# Side-chain changes in a minibinder against a viral metagenome glycosyltransferase

Target, a glycosyltransferase from a viral metagenome: MRYLVFTSAGDNTNFDTLWIADDQPYDIYVVYYGDSDERWNRYKAKVKYAERRKGSKFQNFYHVYTHMAELVSEYDYVFILDDDILISPKDINAMFHIAEQYDLLICQPAFENRSIISHPITKRSRGILLAYTNFVEVNVPLYSRAALAKLMSLYDTSLIGWGVDYLSVFANGIAHTDRYAIVHSIGCSNPTLKDKGLVDRELELIPDWDKRKELWLDYASKHGFYSYPLTTYKTLTLTDDQEV

Starting minibinder, 66 residues: SRLDRYVRMALRQNGDLDIFDFRYERIDDDDDDDDDDDWERYRVFSGDELVAIVFVYRGEVSVELI

Predicted starting complex, target first:
């Protein structure tokens, strides 16, 4: 199995210090959207694949998916992380193994209490291995090759980022109850603005940034995608997992 | 109601097609998340059986099936 971590990185990032280990089993593809040559050279030196491009994470990933299709097709799983996520190399590797072990189409780590938490179902609960859901958040999704191909067949670069998590599930089948998961046994943190000390204004320069949700709603309306509750169907406890 | 609709949608997706009369019991918040949140939490019963926990957060409905 081959594992790829993708991130679109700005000037205030955590990937180049926190996600890297000498014996990491995954490759990293970074797209740098900032303007610093010093940062570009530093990031480029630390990863297997590097590119400079203005855009949001999924706009830049779509470019890579289409421009470097042969390269991307060699990976069985792709972890598409926001560049400021606090997660260790050991935990990144564990996410890939859990996705493979449980045959997950899409999954994510769970957010620690001090993290920004936008959706209650993503908040880490102790004693739980994973929870099967119909939702994996756009900031930390890990895709199987099959799930990624279905998402990319529908993705439109007018979608900046908002709604790509919903699109992922519509593309791969909203009826699944055991193919999407929040992996509670593995935690991560989405740092607050206070923790970062600065708002990242570069992403706000993307055309129509203020219309991100409206762009999704228009897209969803055109495709007949409906609102649905974010649902946890079943949890596996660490004890239950040991009996399998 | 909107909660009824969403609870039925989640149950239907899980194959539970015949559960439709719900009684809701609000879960009182006594943790430190109260300062930060518009969270409302409800136990959802069909008869005496707990069938779901419902969360409402900033207009978003989430359902945890039992």
């Amino acid at each position: 199995m081959r594992y790829l971590v993708f991130t679109s990185a700005g000037d205030n990032t955590n990937f180049d210090t926190l996600w890297i280990a000498d014996d990491q089993p995954y490759d990293i593809y970074v797209v740098y959207y900032g303007d610093s040559d010093e940062r570009w050279n530093r990031y480029k030196a630390k990863v297997k694949y590097a590119e400079r491009r203005k855009g949001s994470k999924f706009q830049n990933f779509y470019h890579v998916y289409t421009h470097m299709a042969e390269l991307v097709s060699e990976y069985d799983y792709v972890f598409i992380l926001d560049d400021d996520i606090l997660i260790s190399p050991k935990d990144i590797n564990a996410m890939f193994h859990i996705a493979e072990q449980y045959d997950l189409l899409i999954c994510q780590p769970a957010f620690e209490n001090r993290s920004i938490i936008s959706h209650p179902i993503t908040k880490r609960s102790r004693g739980i291995l994973l929870a099967y859901t119909n939702f994996v958040e756009v900031n930390v999704p890990l895709y199987s090759r099959a799930a990624l191909a279905k998402l990319m067949s529908l993705y439109d670069t007018s979608l900046i980022g908002w709604g790509v998590d919903y699109l992922s599930v519509f593309a791969n089948g909203i009826a699944h109850t055991d193919r999407y998961a929040i992996v509670h046994s593995i935690g991560c943190s989405n740092p607050t603005l206070k923790d970062k000390g600065l708002v990242d204004r570069e992403l706000e320069l993307i055309p129509d940034w203020d219309k991100r949700k409206e762009l999704w709603l228009d897209y969803a309306s055109k495709h007949g995608f409906y609102s649905y509750p974010l649902t946890t169907y079943k949890t596996l406890t660490l004890t239950d997992d040991q009996e399998v | 109601s909107r909660l009824d609709r969403y609870v039925r949608m989640a149950l239907r997706q899980n194959g539970d097609l015949d559960i439709f009369d719900f009684r809701y019991e609000r879960i009182d918040d006594d943790d430190d998340d109260d300062d930060d949140d518009d969270w409302e939490r409800y136990r959802v019963f069909s008869g005496d059986e707990l069938v779901a926990i419902v969360f409402v957060y900033r207009g978003e409905v989430s359902v945890e099936l039992i």

The site centred on the target's L230–Y233 strand and the Y226–P229 loop leading into it. Strand 4 of the binder paired with that strand through backbone hydrogen bonds from V61, V63 and L65, while helix 1 lay across target Y226, Y228, P229, T231 and Y233. To one side, binder W39 and Y57 rested against target P120, and binder E60 reached target H119.

All the structures and binding outcomes here came from computational prediction, and none was measured. Each variant was built on the best design so far, called the working design, and compared with it. Every residue numbered above 100 belongs to the target, and the others named here belong to the binder.

## M9->R

M9, on helix 1, nestled against target Y226, Y228 and P229. By the model's reckoning, the M9->R variant was a far weaker binder than the starting design, and it was dropped. It could not be placed reliably on the target. Tyrosine and proline rings suit a flexible, nonpolar methionine, and the likely trouble was the cost of burying arginine's charge among them.

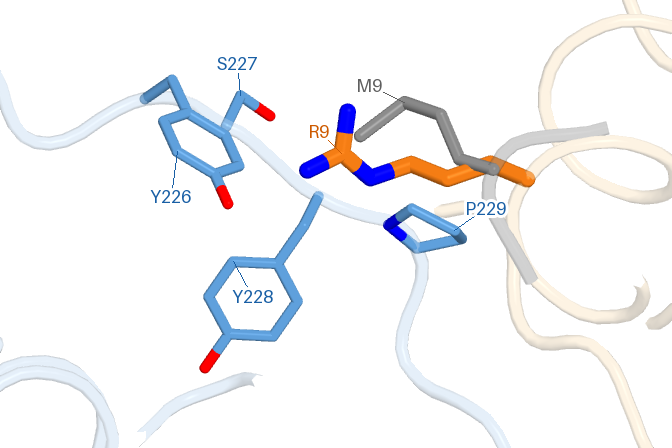
M9->R beside target Y226, Y228 and P229, with the old side chain in gray, the new one in orange and target residues in blue. Each close-up shows one of several predicted models, with close polar atoms joined by dashes; the text follows the consensus of the predictions, so the two can differ.

## S62->M and L65->A

Both changes fell on strand 4. S62 only grazed target I121 and L230, whereas L65 lay against T231 and shared a backbone hydrogen bond with T232. Introduced together, S62->M and L65->A produced a large loss in predicted binding, and neither was kept.

No dependable binding pose emerged. Alanine can still make backbone hydrogen bonds, so lost leucine packing or crowding by methionine seemed more plausible causes, but the two could not be separated.

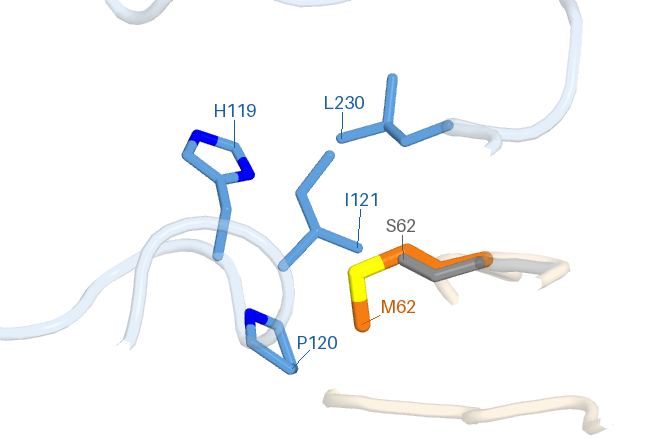
S62->M near target H119, P120, I121 and L230, with the variant laid onto the earlier design's pose.

## D33->G

D33 sat in the binder's long acidic loop and had no lasting contact with the target. Following D33->G, computed affinity stayed about level, and the working design kept its aspartate. Glycine found no partner either, suggesting that the interface depended little on this side chain.

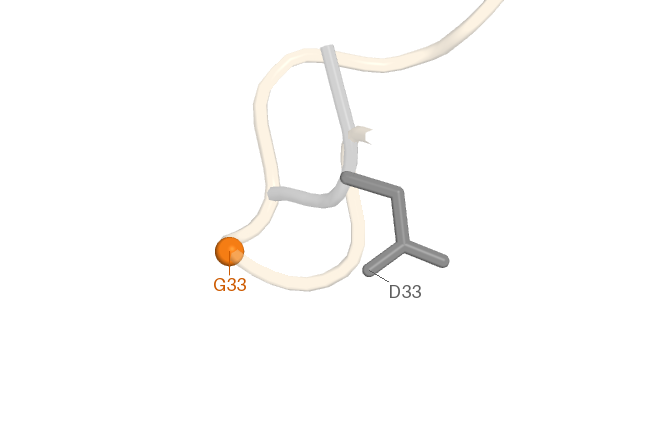
D33->G, with the old binder laid onto the new pose and no target residue close enough to draw.

## V61->A and S62->R

On strand 4, V61 was hydrogen bonded through its backbone to target L230, and neighbouring S62 brushed I121 and L230. The variant carrying V61->A and S62->R was predicted to engage the target far less strongly than the working design did, and it was discarded.

Its position on the target was too uncertain for contacts to be read. Alanine favors strands less than valine does and may have loosened the pairing, or arginine may have been too large and charged for its nonpolar neighbours. Neither change was tested alone.

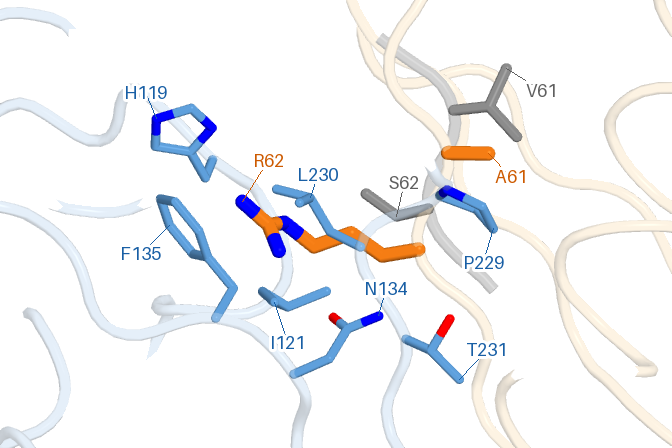
V61->A and S62->R near target H119, I121, P229 and L230, with the variant laid onto the earlier design's pose.

## Q13->M and F45->L

Q13, on helix 1, made a hydrogen bond to the backbone of target I174 and leaned on Y233. F45, on strand 2, had no regular target contact. With Q13->M and F45->L, the binder gripped the modelled target more tightly, and this became the working design.

M13 gave up the hydrogen bond but packed against N134, Y228 and Y233. L45 stayed out of the interface, and binder V63 lost its packing against P229. Methionine's fit against the tyrosines was the likelier source of the gain, although an effect of L45 on the fold could not be excluded.

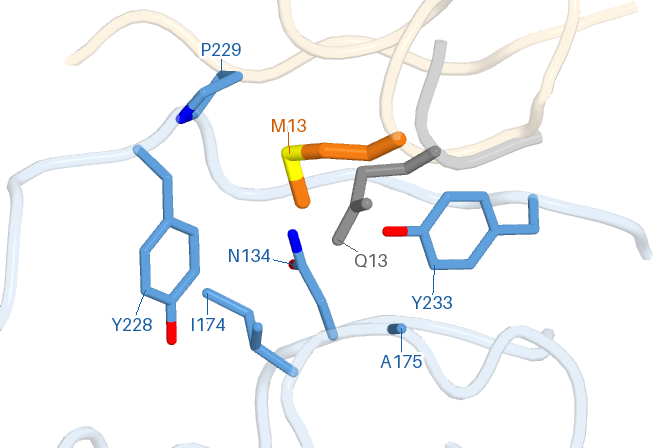
Q13->M among target N134, I174, Y228 and Y233.

## E64->I

E64, on strand 4, rested against target T232. The E64->I variant's affinity was estimated to be higher than that of the working design, and the change was carried forward.

I64 kept the same partner, while new packing appeared elsewhere: binder M13 with target I174, W39 with I117, and F55 with P120. Isoleucine is beta-branched, favors strands and can pack against threonine's methyl group. It may have steadied the paired strand and helped the whole binder settle.

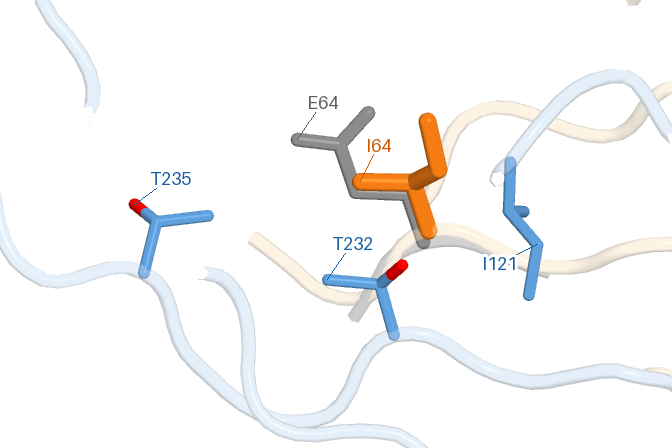
E64->I beside target I121, T232 and T235.

## A10->S

A10 pointed from helix 1 onto target T231. As the model judged it, A10->S gave about as good a binder as the working design, so alanine stayed. Serine preserved the packing and added a hydrogen bond to T231. That bond probably did little more than repay the cost of taking the hydroxyl out of water.

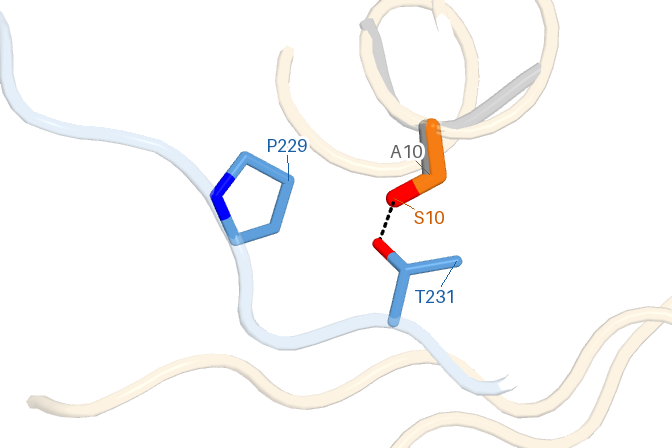
A10->S next to target P229 and T231.

## N14->D

N14, further along helix 1, lay against target Y233. Placed in the working design, N14->D produced a loss in predicted binding and was rejected.

D14 held no consistent contact, and binder M13 came away from Y228, although Y6 picked up S227. Aspartate has almost the same shape as asparagine, so its charge was the probable cause, favoring water over a tyrosine ring.

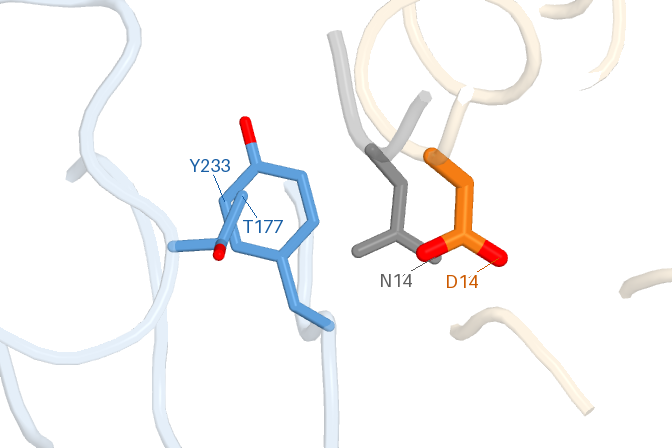
N14->D near target T177 and Y233.

## E60->R

E60, on strand 4, was hydrogen bonded to target H119 and packed against both H119 and L230. Following E60->R, predicted affinity fell sharply relative to the working design, and glutamate was retained.

R60 merely skimmed Y166 and L230, and binder Y57 lost its contact with target S118. Glutamate can accept a hydrogen bond from histidine, whereas arginine's side chain is a longer, positively charged donor. Losing that match probably unsettled this side of the interface.

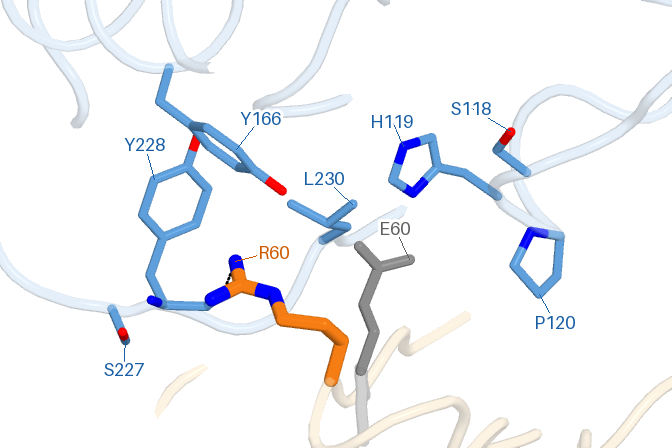
E60->R among target S118, H119, Y166 and L230.

## Y6->N

Y6, early in helix 1, lay against target Y228 and P229. In the prediction, the Y6->N variant engaged the target more strongly than the working design did, and it took that design's place.

N6 touched only P229, so the contacts did not explain the gain. Perhaps the smaller side chain let the helix sit more comfortably against the target loop.

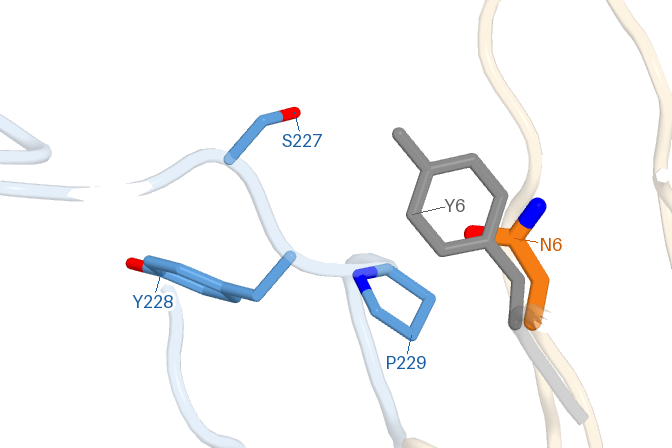
Y6->N beside target S227, Y228 and P229.

## D35->E

D35, in the acidic loop, made only glancing contact with target N113. The D35->E form was computed to grip the target about as tightly as the working design, and it was not adopted.

E35 had no stable partner, but binder D34 formed a salt bridge with target K123. Salt bridges on exposed, mobile loops often contribute little, which may have been the case here.

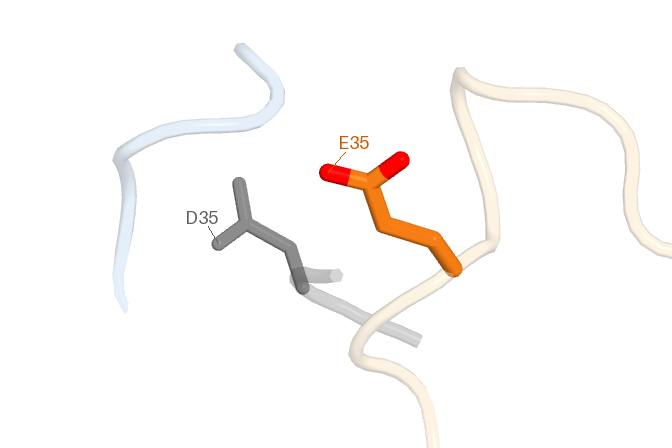
D35->E, with the old binder laid onto the new pose and no target residue near enough to show.

## I19->N and F55->I

I19 lay in a binder loop without persistent target contact, while F55, on strand 3, pressed on target P120. With I19->N and F55->I, estimated affinity was higher than that of the working design, and both changes were kept.

I55 still packed against P120, N19 remained out of contact, and binder W39 lost I117. Isoleucine may have suited the strand, or asparagine the loop. The contacts offered no clear explanation, and neither change could be credited alone.

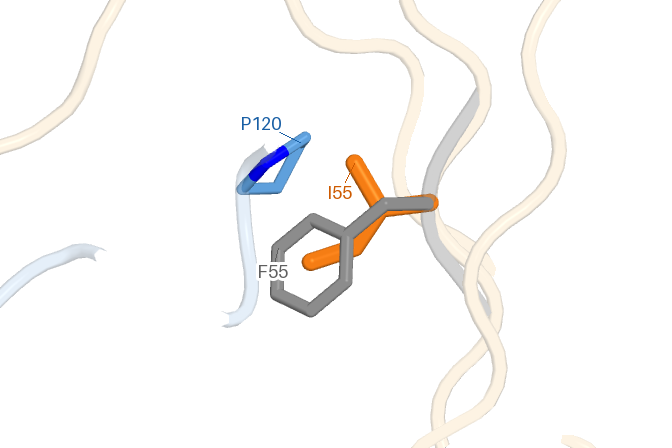
F55->I against target P120.

## N14->P

N14 still rested on target Y233 from helix 1. By the model's estimate, the N14->P variant was a much weaker binder than the working design, and asparagine stayed.

P14 made no lasting contact, and binder M13 lost I174, Y228 and Y233. Binder R12 gained packing against target A175 and a hydrogen bond to its backbone, which did not compensate. Proline lacks the backbone NH used in helical hydrogen bonding and probably distorted this turn. Like aspartate, it also failed to hold Y233.

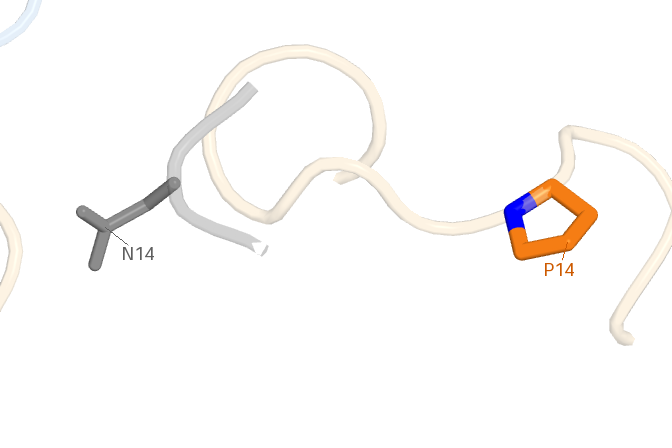
N14->P, with the old binder laid onto the new pose and no target residue within drawing distance.

## L17->N and S62->T

L17 occupied a binder loop with no settled target contact, and S62, on strand 4, lightly touched target P120, I121 and L230. Together, L17->N and S62->T produced essentially no net change in predicted binding, and neither was carried forward.

T62 packed against I121, while N17 stayed clear. Small, strand-friendly threonine appeared to be tolerated. That was compatible with a size limit at position 62, although threonine, methionine and arginine each arrived with a second change.

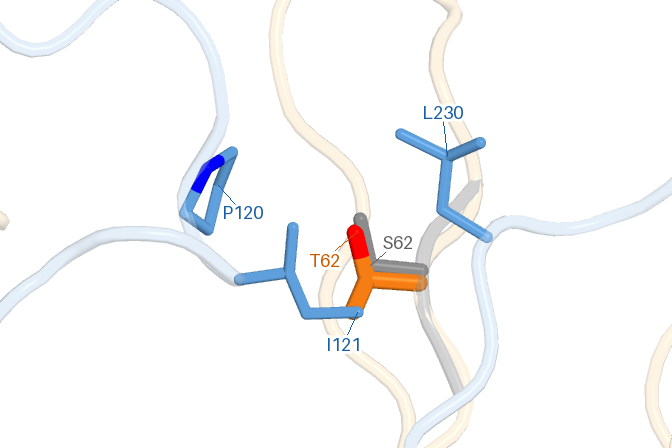
S62->T beside target P120, I121 and L230.

## R26->Y

R26, on strand 1, had no sustained contact with the target. After R26->Y, modelled affinity was roughly maintained, and the working design was left as it was. Tyrosine made no steady contact either, presumably because this position lay outside the binding face.

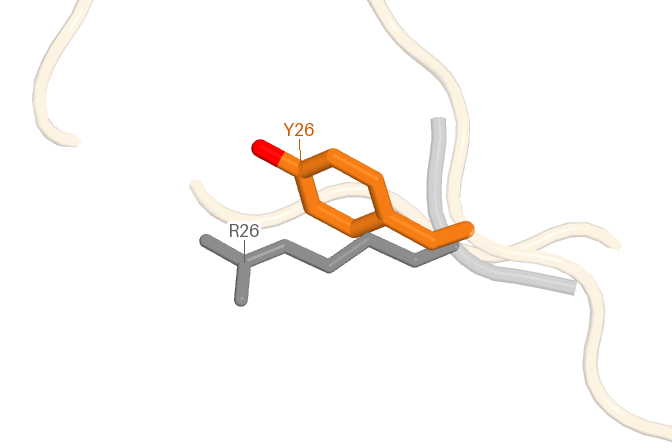
R26->Y, with no target residue close enough to draw.

## The final design

The best design overall carried Y6->N, Q13->M, I19->N, F45->L, F55->I and E64->I. It was predicted to bind far better than the starting design, and its interface was modelled with confidence.

Final sequence: SRLDRNVRMALRMNGDLDNFDFRYERIDDDDDDDDDDDWERYRVLSGDELVAIVIVYRGEVSVILI

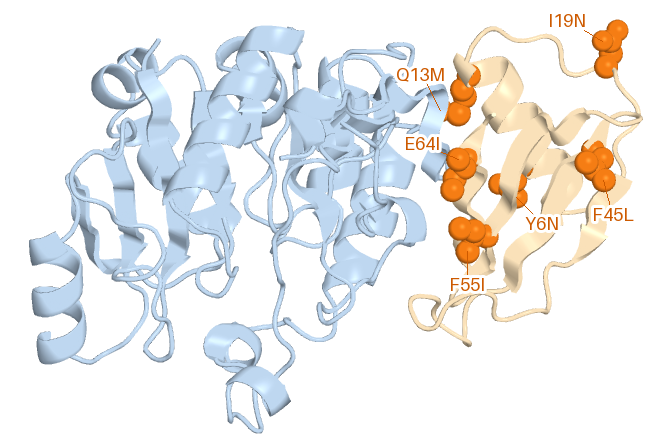
The whole final complex, with the target in pale blue, the binder in pale orange and side chains that differ from the start as orange spheres.

## What this target wants from a binder

The predictions favored a binder strand paired with target L230 and T232 through the backbones of V61, V63 and L65, with isoleucine preferred to glutamate at 64. Position 62 accommodated serine or threonine. Long side chains there, combined with alanine at 61 or 65, went with large predicted losses.

On helix 1, they favored methionine at 9 against Y226, Y228 and P229, a small residue at 10 over T231, and neutral asparagine at 14 against Y233. Methionine at 13, which arrived together with L45, packed among N134, I174, Y228 and Y233. At 6, asparagine was preferred to tyrosine despite touching less of the target.

On the flank, the favored arrangement had glutamate at 60 hydrogen bonded to H119, with aromatic or nonpolar side chains at 39, 55 and 57 around P120. The predictions argued against arginine at 9 or 60 and against aspartate or proline at 14. They gave no clear reward for an extra hydrogen bond to T231 or a loop salt bridge to K123.